Student: The target is formyltetrahydrofolate synthetase from Eggerthella sp., possibly just one domain: MEAKDAKLVLTAALRKMNANTGRKTTLDKAIDSLSSYPAREAIARRDPSAKYSEGLAVAIEMAYNGEAKNKTFARYILDELKGRLSE

The starting design is a 69-residue minibinder: PSYDEILAGMSPKEEFQFDKNAMKQFLKEIYALKGKSDDEKIDEEADEIGSPPSAADRFKILMEIVKNI

Modelled complex:
Amino acid sequence: MEAKDAKLVLTAALRKMNANTGRKTTLDKAIDSLSSYPAREAIARRDPSAKYSEGLAVAIEMAYNGEAKNKTFARYILDELKGRLSE
Amino acid sequence: PSYDEILAGMSPKEEFQFDKNAMKQFLKEIYALKGKSDDEKIDEEADEIGSPPSAADRFKILMEIVKNI
Repeated sequence: MEAKDAKLVLTAALRKMNANTGRKTTLDKAIDSLSSYPAREAIARRDPSAKYSEGLAVAIEMAYNGEAKNKTFARYILDELKGRLSE
Repeated sequence: PSYDEILAGMSPKEEFQFDKNAMKQFLKEIYALKGKSDDEKIDEEADEIGSPPSAADRFKILMEIVKNI
């Protein structure tokens, strides 16, 4: 999964979430709400695009984790990815 | 602020822990979308996916596995 493809999935999920909830959160803020890990990896690797690939990966794992808070964005991401994988 | 200053402010407790059962549930859903079921193979694939320490590396393995279901 390339960072460009991850950003496309995350952006599509975000647009649907914002439309359904009436919120106008940004992609960076939405990823941060999942976990601080994607931002940490982007900084550690000195690669800002790593935030998107790590964000997508974390979202899948969080969507099924009973301890995760703020699963709303993770569920939109999971649904977007499942739709793309079933095509 | 520098990248080093940002990293110093982050808590290690915020690192995400791999959850094999969550991954198995995701794989079961993908298998079902493709009209398949194989709980023994799903268990083996979830172990393989969980072997790297990085979430992005785990996701890369997941995507390769899904391509072959």

Where do they meet?

Tutor: On a mostly helical site. Binder helices 2 and 4 cover the target's nonpolar L56, I60, L78 and L85, alongside its Y64 and charged E61 and K82. All structures and outcomes here are computed, so verdicts on binding describe predicted interface quality, untested by experiment. Each step starts from the best design so far, the parent sequence.

Student: Binder E29, in helix 2, packs against and hydrogen-bonds to target Y64 and salt-bridges to K82. Would you expect E29R to help engagement?

Tutor: No, it should hinder it. The variant cannot be placed reliably, but arginine probably turns attraction to target K82 into repulsion.

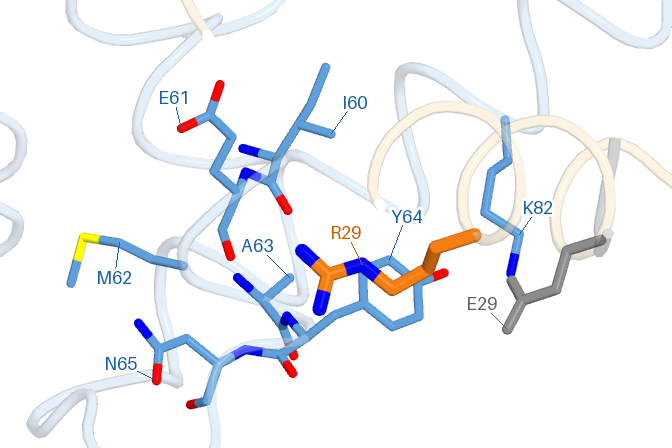
E29R overlaid on the parent's pose near target Y64 and K82, with the old side chain gray, the new one orange and target residues blue. These views use one predicted model apiece and draw its polar contacts as dashes; only those that persist from model to model count as bonds in the text.

Student: Binder M10, in a loop, rests on target S36 and R40. Does binding rise after M10I?

Tutor: No, predicted binding stays flat. Isoleucine's placement is uncertain, so contacts offer no explanation.

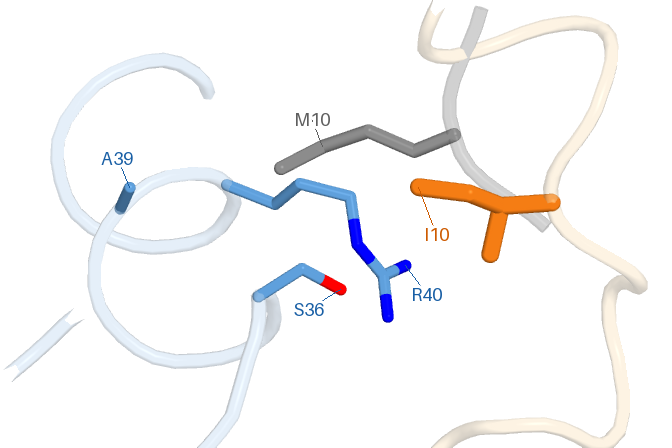
M10I near target S36, A39 and R40.

Student: Binder F26, in helix 2, touches target I60, Y64, L78 and K82, while A55, in helix 4, grazes the target around Y37. Do F26H and A55N make the binder less effective?

Tutor: Yes, less effective in the prediction, with no dependable pose. Polar histidine may suit that greasy patch poorly, though either swap could be responsible.

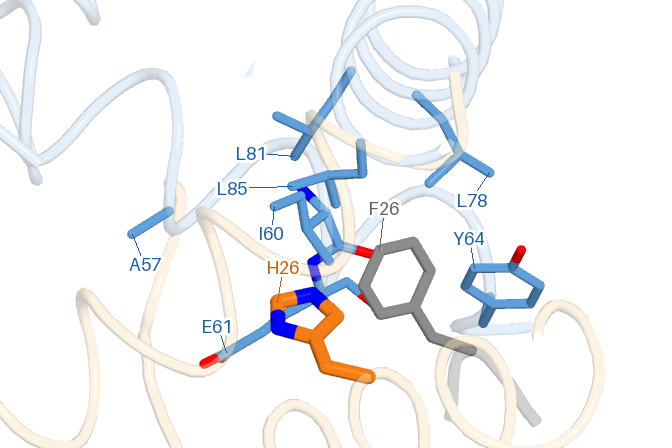
F26H overlaid on the parent's pose near target I60, Y64 and L78.

Student: Next, F26L comes with M23Q, whose helix 2 methionine skims target E61. True or false: this variant and the parent sequence bind about equally?

Tutor: False; it is predicted to bind worse. Its pose is unresolved. Both steps replacing F26 lose, hinting that phenylalanine matters, but neither isolates it.

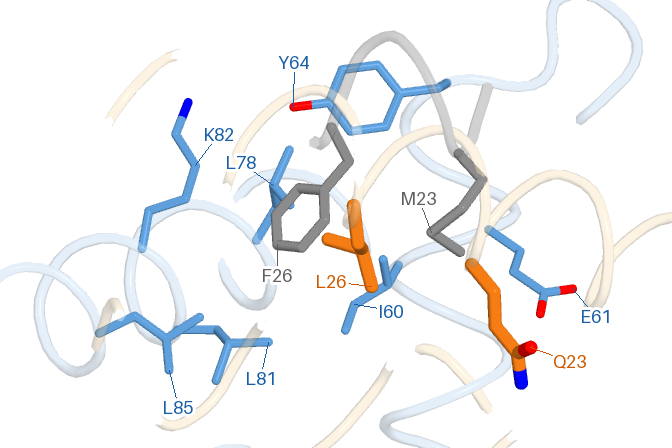
F26L and M23Q overlaid on the parent's pose near target I60, E61 and Y64.

Student: I only have budget for improvements. Binder A22, in helix 2, touches target Y64. Does A22Y qualify?

Tutor: It doesn't; modelled binding is flat. Tyrosine keeps target Y64 and reaches N65, apparently to little benefit.

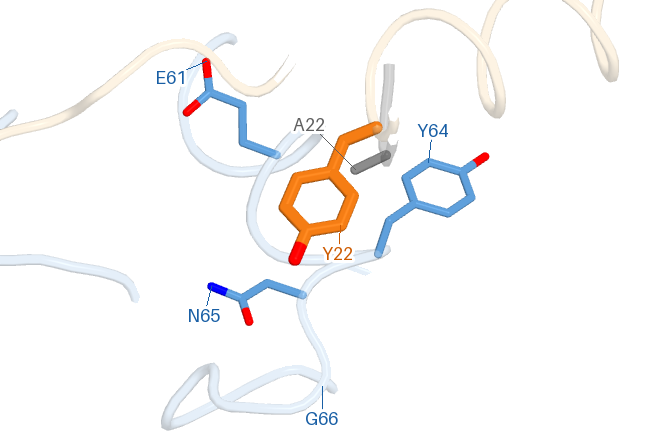
A22Y beside target Y64 and N65.

Student: Binder A56, in helix 4, meets target E54 through packing and a backbone hydrogen bond. Is A56G bad news?

Tutor: Neither good nor bad, as predicted. The packing goes but the backbone bond survives, suggesting the methyl group contributes little.

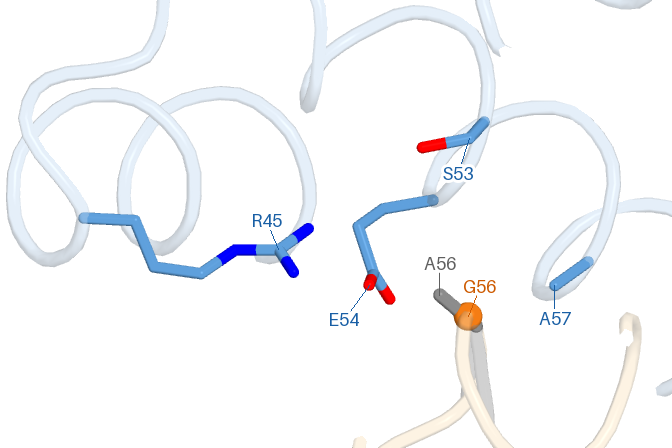
A56G beside target S53 and E54.

Student: Binder D19, in helix 2, brushes target N65, and binder E29 still holds target Y64 and K82. Should D19H with E29D help?

Tutor: Yes, it should help greatly, and this becomes the parent sequence. H19 packs against and hydrogen-bonds to target E61, while D29 retains both partners. The pose shifts, bringing binder Y3 onto target S35 and V58. Removing a negative charge near E61 may help, as may a shorter acid drawing the helix closer; their shares are unknown.

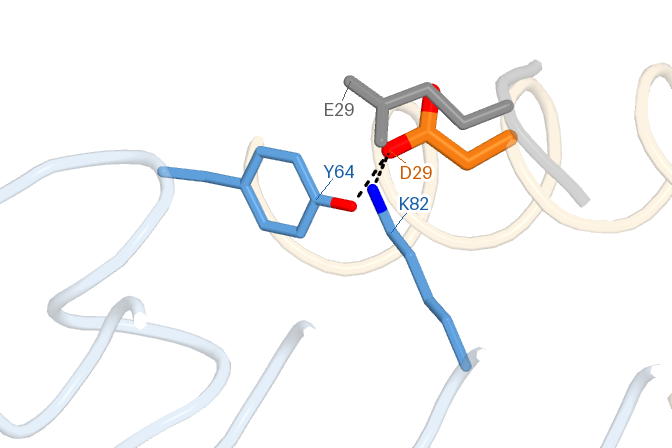
E29D with target Y64 and K82.

Student: In helix 2, A22 now touches target E61, and Q25 touches target Y64. Does binding rise after A22G and Q25N?

Tutor: Yes, computed binding rises, and both swaps are kept. G22 makes only glancing contact, N25 stays on Y64, and binder M23 and I30 reach target A57 and K82, respectively. Smaller side chains may let the helix settle.

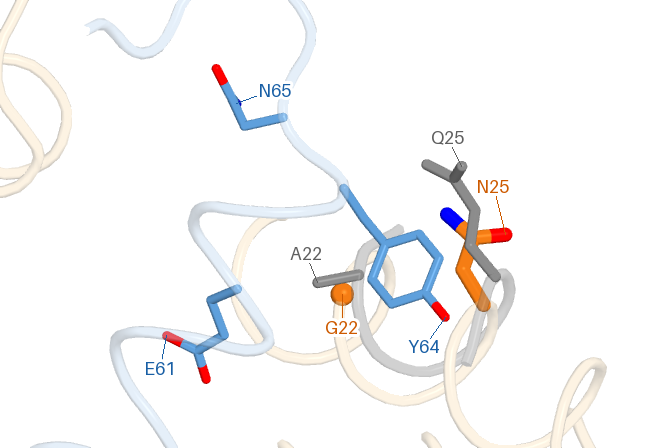
A22G and Q25N near target E61, Y64 and N65.

Student: Binder loop residue S2 grazes target K69, and F18, in helix 2, lies against target E61 and N65. Do S2T and F18W make the binder less effective?

Tutor: Yes, according to the prediction. T2 hardly engages. W18 adds target M62 and a backbone hydrogen bond with N65, but binder P1 and I6 lose contacts along target E67 to K69, perhaps outweighing that gain.

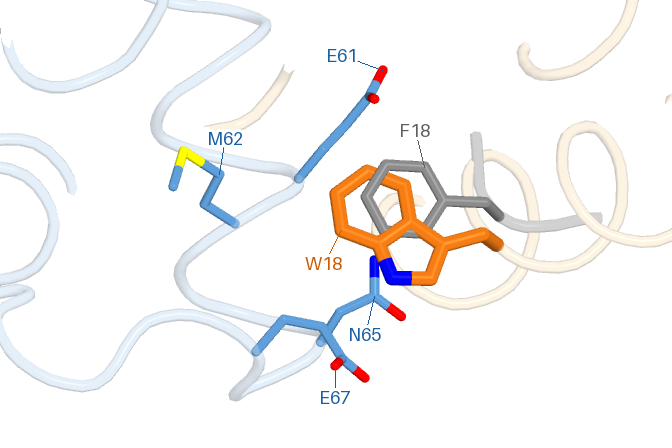
F18W near target E61, M62 and N65.

Student: Then take F18W alone, replacing the same ring on target E61 and N65. True or false: binding is about equal?

Tutor: False; modelled binding is worse. Tryptophan gains the same contacts, and binder P1 and I6 suffer the same losses. Its bulk may displace the binder's N-terminus.

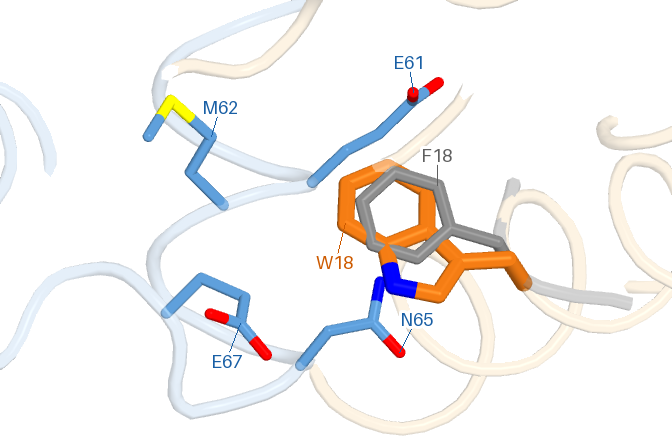
F18W beside target M62, N65 and E67.

Student: Binder D4, in helix 1, hydrogen-bonds to target S35 and S36 and touches Y37. Does D4E earn a place in my budget?

Tutor: It doesn't; predicted binding goes down. Glutamate keeps those contacts, but binder L7 leaves target Y37, so the extra length may nudge helix 1.

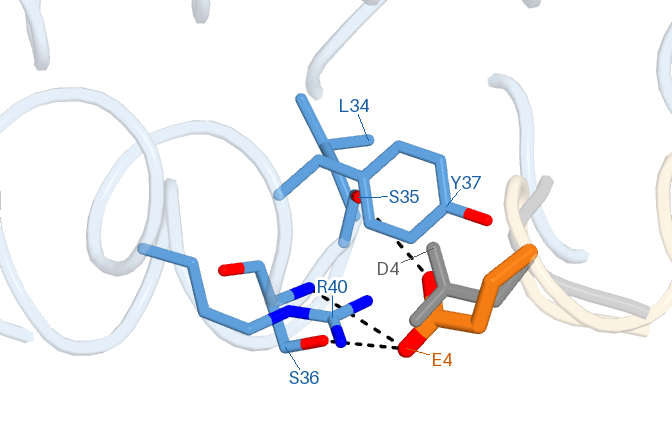
D4E with target S35, S36 and Y37.

Student: Binder K41, in helix 3, has no lasting target contact. Is it bad news to pair K41A with F18W, over target E61 and N65?

Tutor: Yes, bad news for predicted binding. A41 stays uninvolved, while W18 again reaches target M62 and binder P1 loses its hold, much as with F18W alone.

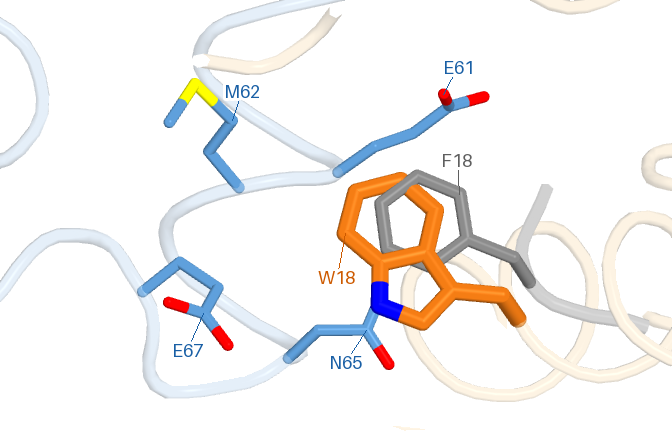
F18W among target E61, M62, N65 and E67.

Student: Binder loop residue S54 hydrogen-bonds to target E41 and R45. Would you expect S54T to help?

Tutor: No, it should hinder engagement. Threonine keeps the R45 bond but merely rests against E41. In this parent sequence, its methyl may disturb the bonding geometry.

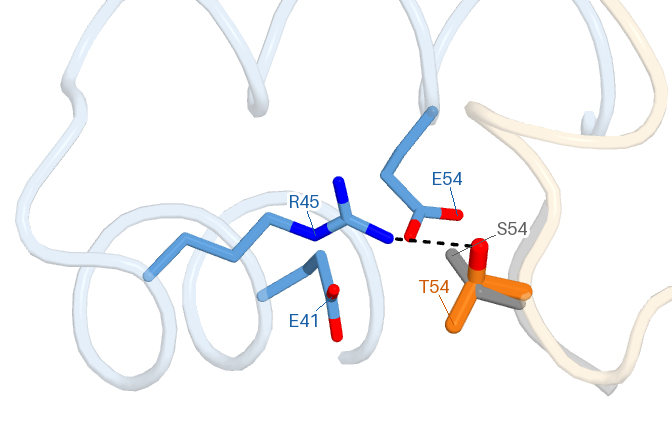
S54T near target E41 and R45.

Student: Now that loop swap, S54T, comes with F59L and K67M in helix 4. Binder F59 touches target S53 and L56, and K67 skims target M1. Does binding rise?

Tutor: No, it is predicted to fall. L59 keeps both partners, T54 loses both hydrogen bonds, and M67 makes no stable contact. The lost bonds may contribute, but packing also disappears elsewhere.

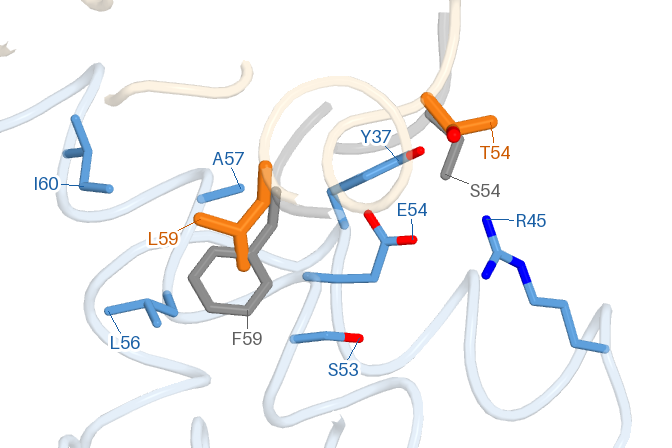
F59L and S54T near target R45, S53 and L56.

Student: Combine F18W, S54T and F59L, where the old residues meet target E61 and N65, E41 and R45, and S53 and L56, respectively. True or false: this matches the parent sequence?

Tutor: False; it is predicted to bind better, and all three carry forward. W18 adds target M62 and the N65 backbone bond, L59 adds target M1, and T54 makes only light contact. Since F18W and S54T each lose alone, the effects apparently depend on one another, in a way the contacts don't explain.

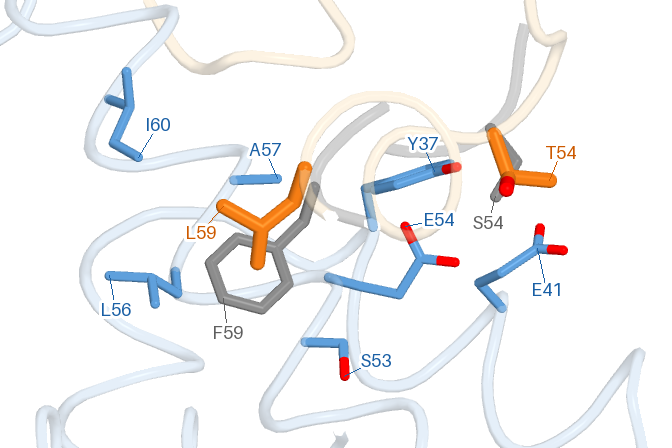
F59L and S54T near target E41, S53 and L56.

Student: I69, the binder's last residue, has no consistent target contact. Does I69L qualify for my budget?

Tutor: It qualifies; computed binding goes up, and the swap stays. L69 is no more engaged, but binder K34 and M63 gain contacts with target L85, and binder A55 with target Y37. The effect is presumably indirect.

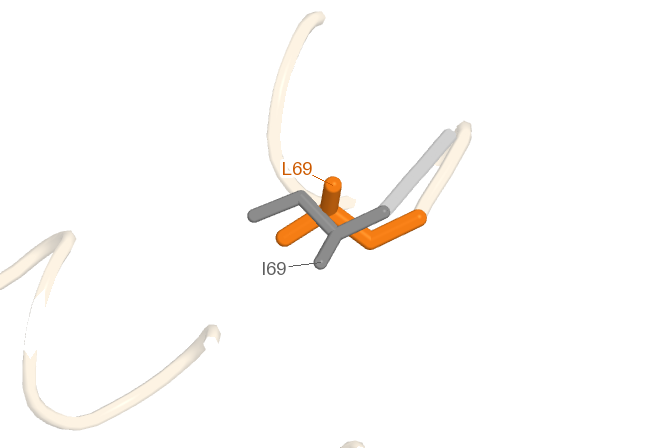
I69L, with no target residue near enough to draw.

Student: Binder S2 now brushes target L34 and M62, and binder M23 rests on target E61. Are S2T and M23L bad news?

Tutor: Yes, expected binding drops. T2 settles against target L34 and L23 keeps E61, but binder F26 loses target L78 and binder L59 loses target M1. Gains at the N-terminus may come at the expense of central packing.

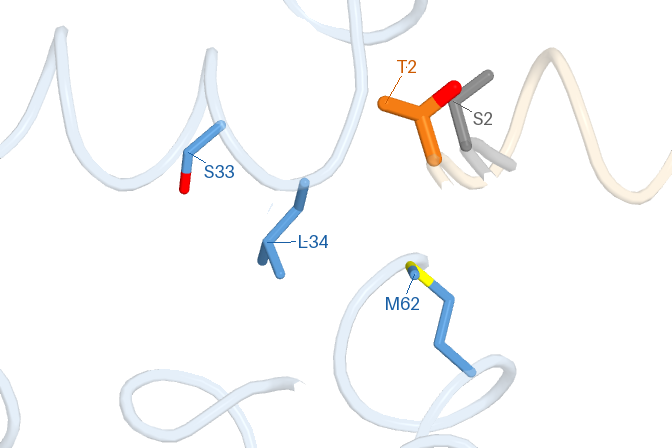
S2T near target S33, L34 and M62.

Student: Binder L59 touches target M1, S53, L56 and A57. Should going back with L59F help?

Tutor: No, it should hinder engagement severely. Phenylalanine reaches target I60 and L81 but leaves S53, and binder A55 loses its backbone bond and packing with target Y37. In this background, the larger ring may prop helix 4 out of position.

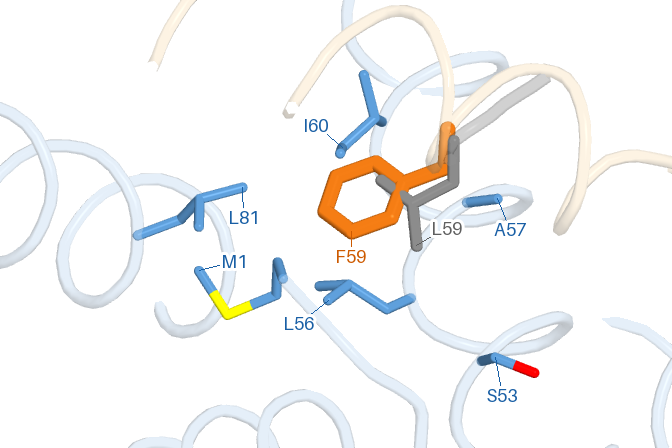
L59F among target M1, L56, I60 and L81.

Student: Binder Y3, in helix 1, touches target S35, Y37, V58 and M62 and hydrogen-bonds to E61. Does Y3M, with L59A at the leucine just discussed, make the binder less effective?

Tutor: Yes, far less effective in the prediction. M3 gains a backbone bond to target L34 but loses Y37 and E61, and A59 reaches only target A57. Both swaps probably leave gaps, so neither takes sole blame.

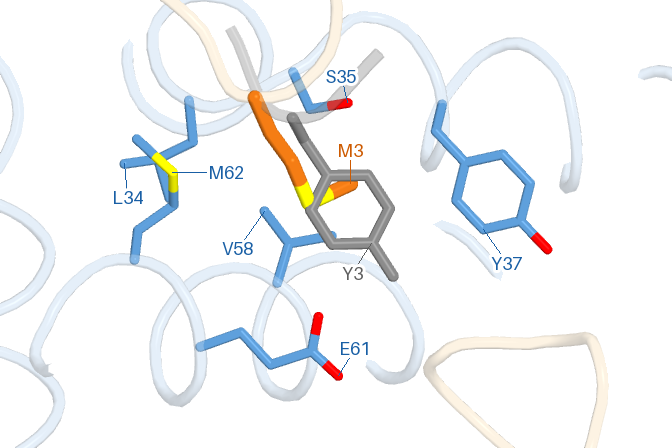
Y3M near target L34, Y37, V58 and E61.

Student: Which design is best overall?

Tutor: The one carrying F18W, D19H, A22G, Q25N, E29D, S54T, F59L and I69L, with a confidently modelled interface and far better predicted binding than the start: PSYDEILAGMSPKEEFQWHKNGMKNFLKDIYALKGKSDDEKIDEEADEIGSPPTAADRLKILMEIVKNL

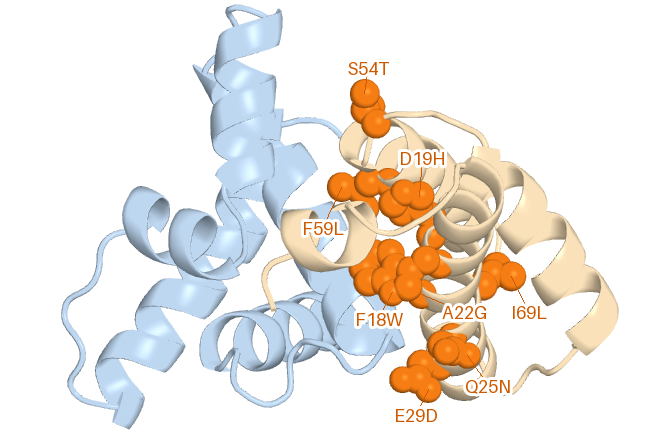
The final complex, with the target pale blue, the binder pale orange and side chains that differ from the start as orange spheres.

Student: What does this target want from a binder?

Tutor: The predictions favor a nonpolar center with polar anchors around it. Binder F26 covers target I60, Y64 and nearby leucines, and binder Y3 lays a second ring against target Y37 and V58. Binder position 59 prefers leucine to phenylalanine in the final setting. Target E61 is met by binder H19 and R58, and target Y64 and K82 by a short acid at binder position 29. Small residues at binder positions 22 and 25 are favored as a pair.

On the binder, the predictions argue against arginine at 29, a longer acid at 4 and, less certainly, replacing Y3 or F26 or shrinking L59. W18 and T54 are favored only together and with L59, so judge swaps in combination, and weigh each new contact against what is lost elsewhere.